The starting design was an antibody Fv set against a largely helical face of a DUF982 domain-containing protein from Rhizobium tubonense.

Target sequence: MQEQNRPSLIFTARKSLWRWEIKRMLSDMDWSRGIYVSTTGAEVFQLIDNTRSALKLLMNAWPVSDGRQFVNAMVLCQSVLDGQLDPDRARDAFIEAAWEANVVVRERAKSHP

Starting design: VH: QVQLVQSGAEVKKPGSSVKVSCKASGGRISVQRISWVRQAPGQGLEWMGWINAVLEMENYAQKFQGRVIITADESSNTAYMELNSLKSEDTAVYYCAKVTMYYNLPGDKYLTFALDIWGQGTMVTVSS VL: DIVLTQTPLSLPVSLGDQASISCRSSQSLLDSNGNSFLHWYLQKPGQSPKLLIYKASNRASGVPDRFSGSGSGTDFTLKISRVEAEDLGVYFCSQSHTRRPTTFGAGTKLELK

The predicted pose of the binder on its target:
């Protein structure tokens, strides 16, 4: 139930415009191409394919809490959430932060089922 | 520019609950970290917890763990703080505030968080 | 939890005076990279708090340059070079970090003699 922020019955009763804005907002956070990330030294990988998941990882489980690329990634992720930046710009910043912190990053396989 | 407007004052009896609302304008509340802070009459500020709804993250001060519930509703652009099992010492003004990331540009290595936009406060009085 | 101790608790002044307010932290607010997570707020009578200084010494937007913050680690000072009537109220220091509870000092009331 990840729908706690979904439009209320009021939006449904009036028009679908608000639902369209919410759907657009969610897709604006998706990255064009996800990446596999391991904060455990290449032992356990997780797929990061959107700005929300990236920012959550930076806040909760990142191995450092400073660094130029870490700060840049945090700021750009928030800018995407605010609707002010292309999500792929946050993706690029996140990858740079991972390199800075020695977090292992791998591109998604192209021919995955 | 985000602005935060809170619900009106409430008078409650001991043992009851209160739910204070914090409505945002000029931005979407679900993408912000919203903190709740209270201030008893003539006393200092006391942090209660925060929510970041879109990240599905929340954190509560240990003193309030189990009594406070912080939520947000995207459709109404409103955050809520509910405090249960009220006691007379819960009499206070309750504030919501937006957390903002601060850094020095360019190329700052250090990020901090501060409460820069505050609601007007909601007085909650708990008396027999 | 980190305890912040402010001194003095009350500071009577005349307009035009220099004012100095101290905040001492029970634990260092300095991370391994020299950052101090200490902020100052002003609460004017009947108003909600307003951010004044962040990260020990940086003025928030719109804050006059007569306000200055200094200090590092455990000892911090807020100075007002020339007190004006609009500066009267209660000053709070605060610390905030992603992974620990936010705490506030007890406040220093700046008031006319």
């Amino acid at each position: 139930m990840q729908e706690q922020n979904r439009p209320s019955l009021i939006f449904t009763a009036r028009k679908s415009l608000w639902r369209w804005e919410i759907k657009r907002m969610l897709s604006d956070m998706d990255w064009s191409r996800g990446i596999y990330v391991s904060t455990t030294g290449a032992e356990v990988f997780q797929l990061i394919d959107n700005t929300r998941s990236a920012l959550k990882l930076l806040m909760n489980a990142w191995p450092v809490s400073d660094g130029r690329q870490f700060v840049n990634a945090m700021v750009l992720c928030q800018s995407v959430l605010d609707g002010q930046l292309d999500p792929d710009r946050a993706r690029d910043a996140f990858i740079e932060a991972a390199w800075e912190a020695n977090v292992v990053v791998r591109e998604r396989a192209k021919s995955h089922p | 520019q985000v602005q935060l407007v809170q619900s009106g004052a409430e008078v409650k009896k001991p043992g009851s609950s209160v739910k204070v609302s914090c409505k945002a304008s000029g931005g979407r509340i679900s993408v912000q970290r919203i903190s709740w802070v209270r201030q008893a009459p003539g006393q200092g500020l006391e942090w209660m917890g925060w929510i970041n709804a879109v990240l599905e993250m929340e954190n509560y001060a240990q003193k309030f763990q189990g009594r406070v519930i912080i939520t947000a509703d995207e459709s109404s652009n409103t955050a809520y703080m509910e405090l249960n099992s009220l006691k007379s010492e819960d009499t206070a003004v309750y504030y919501c505030a937006k957390v903002t990331m601060y850094y020095n540009l360019p190329g700052d290595k250090y990020l901090t968080f501060a409460l820069d936009i505050w609601g007007q406060g909601t007085m909650v009085t708990v008396s027999s | 939890d980190i305890v912040l101790t402010q001194t003095p608790l009350s500071l009577p002044v005349s307009l035009g005076d220099q004012a100095s307010i101290s905040c001492r932290s029970s634990q260092s607010l300095l991370d391994s990279n020299g950052n101090s997570f200490l902020h100052w707020y002003l609460q004017k009578p009947g108003q909600s708090p307003k951010l004044l200084i962040y990260k020990a010494s940086n003025r928030a937007s719109g804050v006059p340059d007569r306000f200055s913050g200094s200090g590092s680690g455990t000892d911090f000072t807020l100075k007002i070079s020339r007190v004006e009537a609009e500066d009267l109220g209660v000053y709070f220091c605060s610390q905030s970090h992603t992974r620990r509870p936010t705490t506030f000092g007890a406040g220093t009331k700046l008031e006319l003699k």

Nothing was assayed: every structure and every effect on binding was a model's prediction. Numbering is sequential along each chain, with antibody residues marked VH or VL.

VH made most of the contacts. Its CDR-H2 lay across target Arg52, Lys56 and Met59, CDR-H1 hydrogen-bonded to Gln78 and Asp82, and CDR-H3 covered Val71 and Met74. VL Arg99 added a hydrogen bond to the target's backbone. This design was the first incumbent, the best so far, on which the next mutations were made.

For round one, consider arginine in place of VH Glu56 and glutamine in place of VH Leu111. Predicted affinity fell far below the incumbent's, and no reliable pose emerged. The glutamate had grazed target Lys56, and the leucine had rested on target Val71 and Met74. Either charge repulsion or a polar group on that hydrophobic patch could have been responsible.

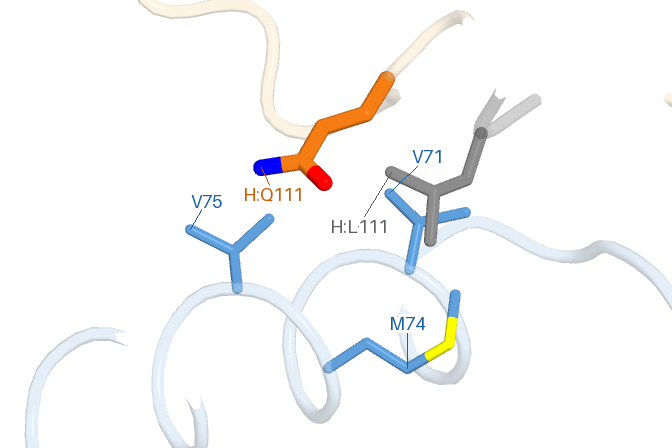
Glutamine (orange) in place of VH Leu111 (gray), with target Val71, Met74 and Val75 (blue). In every panel, a dashed line is a polar contact in that particular model; the discussion ignores those that don't recur across predictions.

Round two put tyrosine in place of VH Leu55, tryptophan in place of VH Tyr110 and proline in place of VL Arg99. In silico, affinity declined steeply, leaving the pose uncertain. The leucine had nestled against target Arg52, Leu55 and Met59, while VH Tyr110 had only skimmed Val71. Larger rings may have fitted poorly, and proline could not donate arginine's hydrogen bond to the backbone of target Trp62.

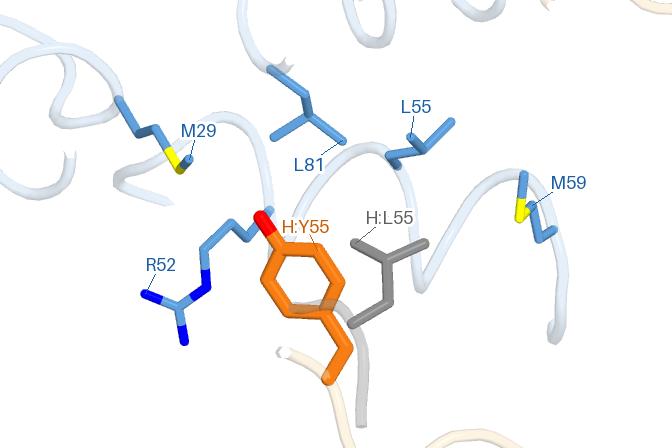
Tyrosine in place of VH Leu55, overlaid on the earlier pose, with target Arg52, Leu55 and Met59.

If threonine went in place of VH Arg28 and tyrosine in place of VH Lys109, as in round three, binding was expected to weaken. Threonine gave up a faint touch on target Met25, while tyrosine leaned on target Val75 where lysine had brushed Val71. The antibody shifted, and VL Arg99 gained a hydrogen bond to target Val64's backbone. These contacts did not explain the decline.

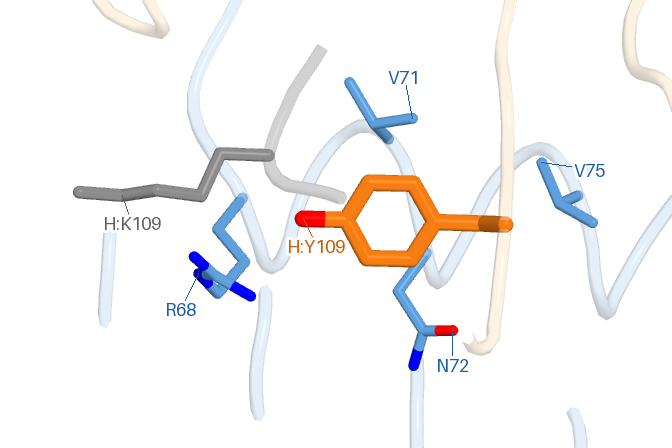
Tyrosine in place of VH Lys109, the old binder overlaid on the new pose, with target Val71 and Val75.

Next, consider glycine in place of both VH Arg28 and VH Ser30, with arginine in place of VH Gly107. Modelled affinity was greatly lowered, and the antibody could not be placed with confidence. None of the original residues had gripped the target, so the cost may have come from altered flexibility in CDR-H1 or CDR-H3.

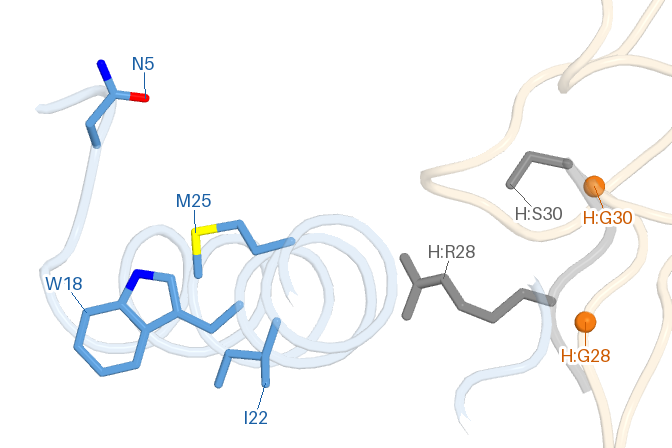
Glycine in place of VH Arg28 and VH Ser30, with target Trp18, Ile22 and Met25.

Round five tried methionine in place of VH Glu56 and isoleucine in place of VH Gly107. Computed affinity dropped sharply, with no dependable pose to inspect. Removing a negative charge near target Lys56 may have hurt, as may forcing a branched side chain into CDR-H3.

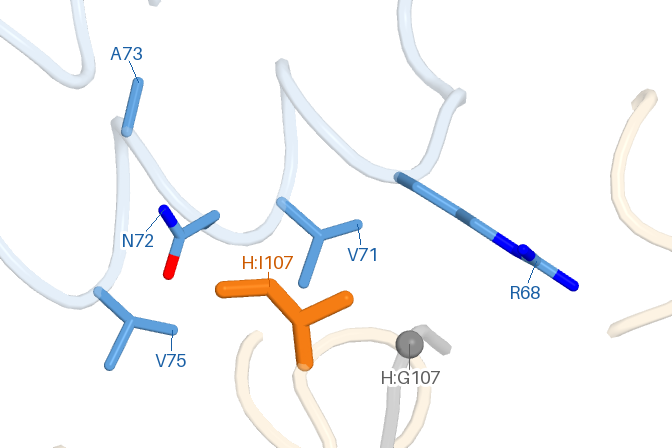
Isoleucine in place of VH Gly107, overlaid on the earlier pose, with target Arg68, Val71 and Asn72.

With isoleucine in place of VH Val54 and arginine in place of VL Asn33, binding was predicted to improve, and both round-six mutations were carried forward. Valine had lain against target Arg52; the larger isoleucine reached Met29 and Leu81. In CDR-L1, asparagine had grazed target Asp66, whereas arginine lay along Arg68 despite their like charges. VH Lys109 also picked up target Leu76. Better hydrophobic filling was a plausible cause, though neither mutation was tested alone.

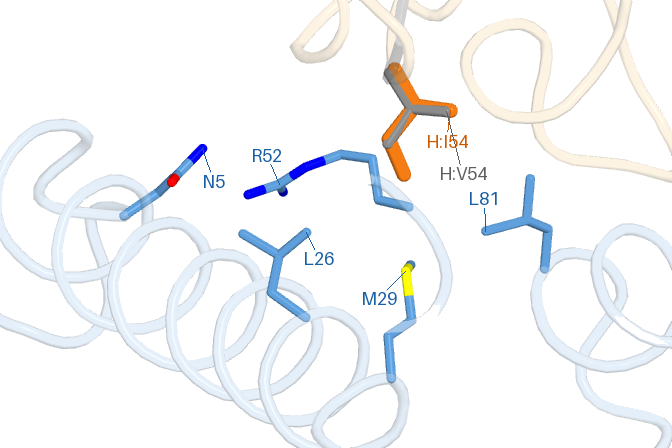
Isoleucine in place of VH Val54, with target Met29, Arg52 and Leu81.

For round seven, consider leucine in place of VL Thr98. Predicted affinity rose, making this the new incumbent. The CDR-L3 side chain traded contact with target Met59 for Ser65, and VL Arg99 lost its hydrogen bond to target Trp62. The gain belonged to this mutation alone, perhaps because a larger nonpolar side chain fitted better, although the contacts offered no clear reason.

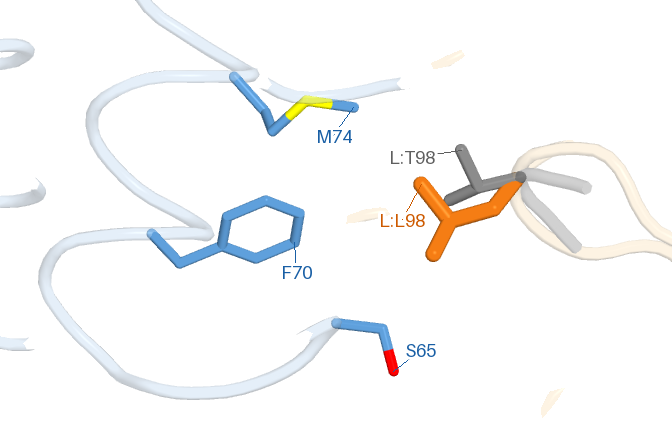
Leucine in place of VL Thr98, the old binder overlaid on the new pose, with target Ser65, Phe70 and Met74.

Round eight brought tyrosine in place of VH Ile54, serine in place of VH Met101 and asparagine in place of VL Arg99. In silico, affinity fell far behind the incumbent's. Tyrosine hydrogen-bonded to target Asp28 and asparagine to Asn60, but isoleucine's packing on target Leu26 and Met29 disappeared, as did methionine's on Met74 and Gln78. VH Leu55 also let go of target Met59. New polar bonds apparently could not repay the lost packing.

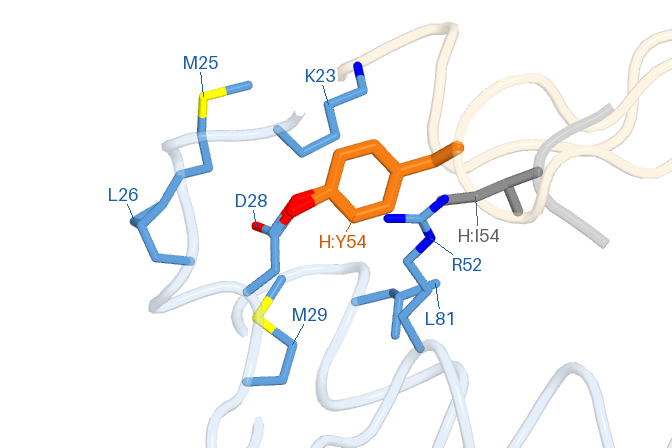
Tyrosine in place of VH Ile54, with target Leu26, Asp28, Met29 and Arg52.

If histidine went in place of VH Ile54, isoleucine in place of VH Phe113 and aspartate in place of VL Leu98, binding was expected to weaken greatly. This ninth round gave no trustworthy pose. The phenylalanine had scarcely met target Met74, so suspicion fell more on the polar replacements for side chains that had sat against target Leu26, Met29 and Ser65.

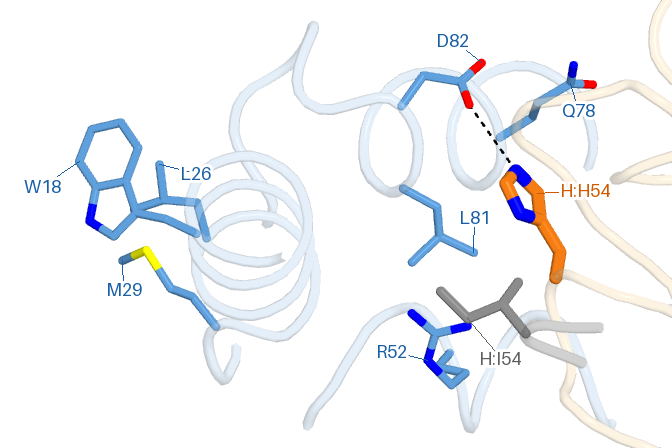
Histidine in place of VH Ile54, with target Leu26, Met29 and Arg52.

Now consider round ten, lysine in place of VH Tyr102. Modelled affinity was lowered. Lysine kept this CDR-H3 position's contacts with target Val75 and Gln78 and added a hydrogen bond to Ser79. Elsewhere, however, VH Met101 lost target Met74, VL Leu98 lost Ser65, and VL Arg99 lost its packing on Met59. That wider loosening may have outweighed the local gain.

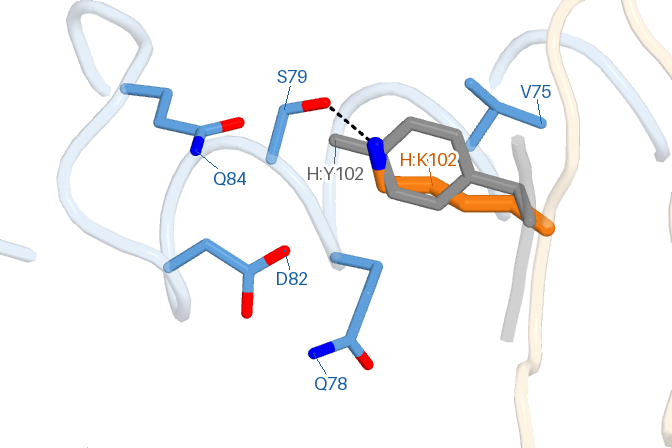
Lysine in place of VH Tyr102, with target Val75, Gln78 and Ser79.

Round eleven combined tyrosine in place of VH Leu55, valine in place of VH Met101 and glutamate in place of VL Arg33. Computed affinity declined heavily. Tyrosine kept leucine's partners and added target Lys56, but the shorter valine hardly reached Gln78. Glutamate, seemingly a natural match for target Arg68, only grazed it. The pose moved, breaking VH Asp108's salt bridge to that arginine and VH Gln32's hydrogen bond to target Asp82, which probably contributed.

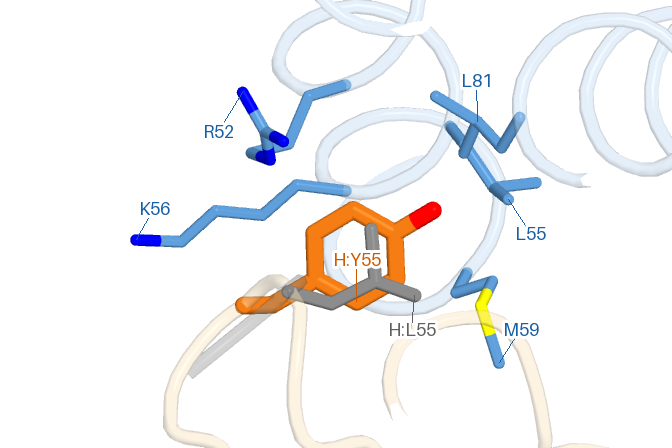
Tyrosine in place of VH Leu55, with target Arg52, Leu55, Lys56 and Met59.

With leucine in place of VH Met57 and threonine in place of VH Tyr102, binding in round twelve was predicted to stay about the same, so the incumbent stood. Leucine retained target Met59 and Asn60 and added Lys56, while threonine still covered Val75 and Gln78. New contacts, including VH Asn104 on target Val75, may have offset the loss of VH Met101's packing and VH Asp108's salt bridge.

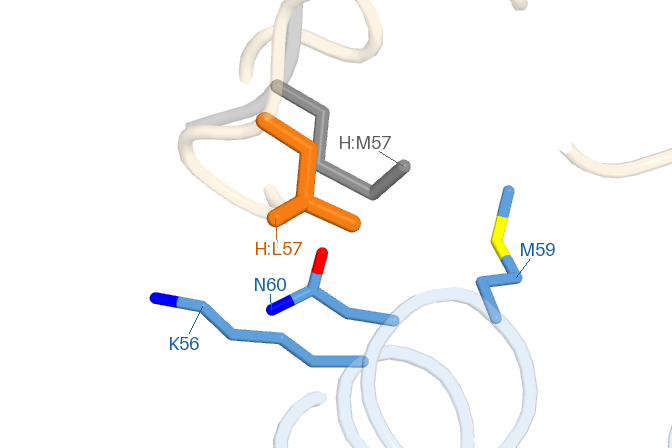
Leucine in place of VH Met57, with target Lys56, Met59 and Asn60.

For round thirteen, consider aspartate in place of VH Glu58 and tyrosine in place of VL Arg99. Predicted affinity went down. In a shifted pose, aspartate formed a salt bridge with target Lys15, where glutamate had lacked a steady partner. Tyrosine, though, gave up arginine's hydrogen bond to target Met59's backbone and most of its packing on Met59 and Asn60, possibly the costlier side of the exchange.

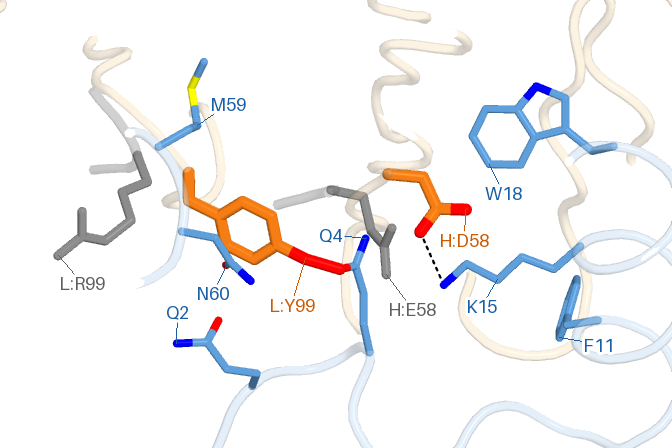
Tyrosine in place of VL Arg99 and aspartate in place of VH Glu58, with target Lys15, Met59 and Asn60.

Round fourteen put lysine in place of VH Asn52, aspartate in place of VH Glu56 and leucine in place of VH Phe113. In silico, affinity improved, and all three were kept. Asparagine had made no lasting contact, but in a shifted pose lysine lay against target Met59 and hydrogen-bonded to Gln78, suiting its long nonpolar stem and charged tip. Aspartate surrendered the salt bridges that glutamate had by then formed with target Arg52 and Lys56, and leucine lost a faint touch on Met74. Lysine looked the likeliest contributor, but was never isolated.

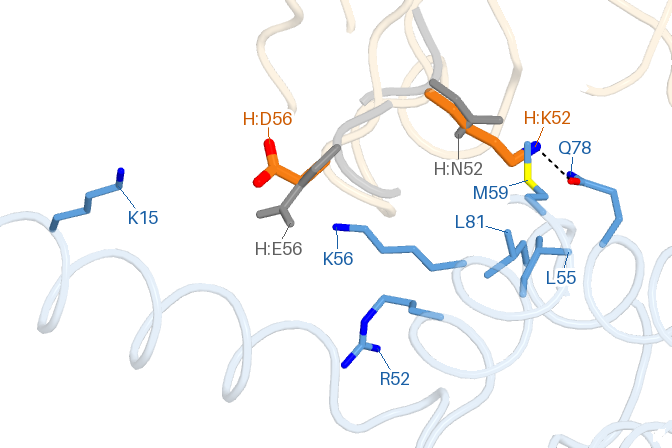
Lysine in place of VH Asn52 and aspartate in place of VH Glu56, with target Arg52, Lys56, Met59 and Gln78.

That variant was the best overall, predicted to bind far better than the start, with a confidently modelled interface. It carried VH Lys52, Ile54, Asp56 and Leu113, plus VL Arg33 and Leu98.

Final design: VH: QVQLVQSGAEVKKPGSSVKVSCKASGGRISVQRISWVRQAPGQGLEWMGWIKAILDMENYAQKFQGRVIITADESSNTAYMELNSLKSEDTAVYYCAKVTMYYNLPGDKYLTLALDIWGQGTMVTVSS VL: DIVLTQTPLSLPVSLGDQASISCRSSQSLLDSRGNSFLHWYLQKPGQSPKLLIYKASNRASGVPDRFSGSGSGTDFTLKISRVEAEDLGVYFCSQSHLRRPTTFGAGTKLELK

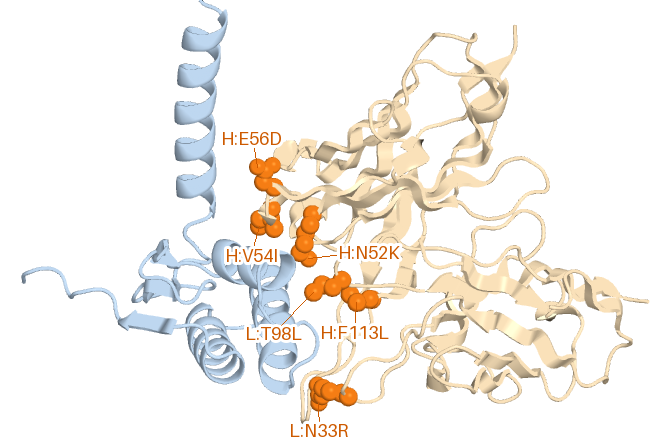
The final complex, with the target pale blue, the antibody pale orange and mutated side chains as orange spheres.

The predictions favored aliphatic side chains on the target's hydrophobic patches: VH Ile54 on Leu26, Met29 and Leu81, VH Leu55 on target Leu55, VH Met57 on Met59, VH Leu111 on Val71, and VL Leu98 on Met59, Phe70 and Met74. Around these they favored polar anchors: VH Lys52 to target Gln78, VH Gln32 and Tyr102 to Asp82, VH Asp108 to Arg68, and VL Arg99 to the backbone of Leu58 and Met59.

They disfavored designs with rings at VH 54 or 55, short side chains at VH 101, lysine at VH 102, no acid at VH 56, or replacements for VH Gly107 or VL Arg99. Apart from that lysine, these warnings came from combined mutations and remained tentative. A new hydrogen bond or salt bridge seemed a poor bargain when it cost much of the surrounding fit.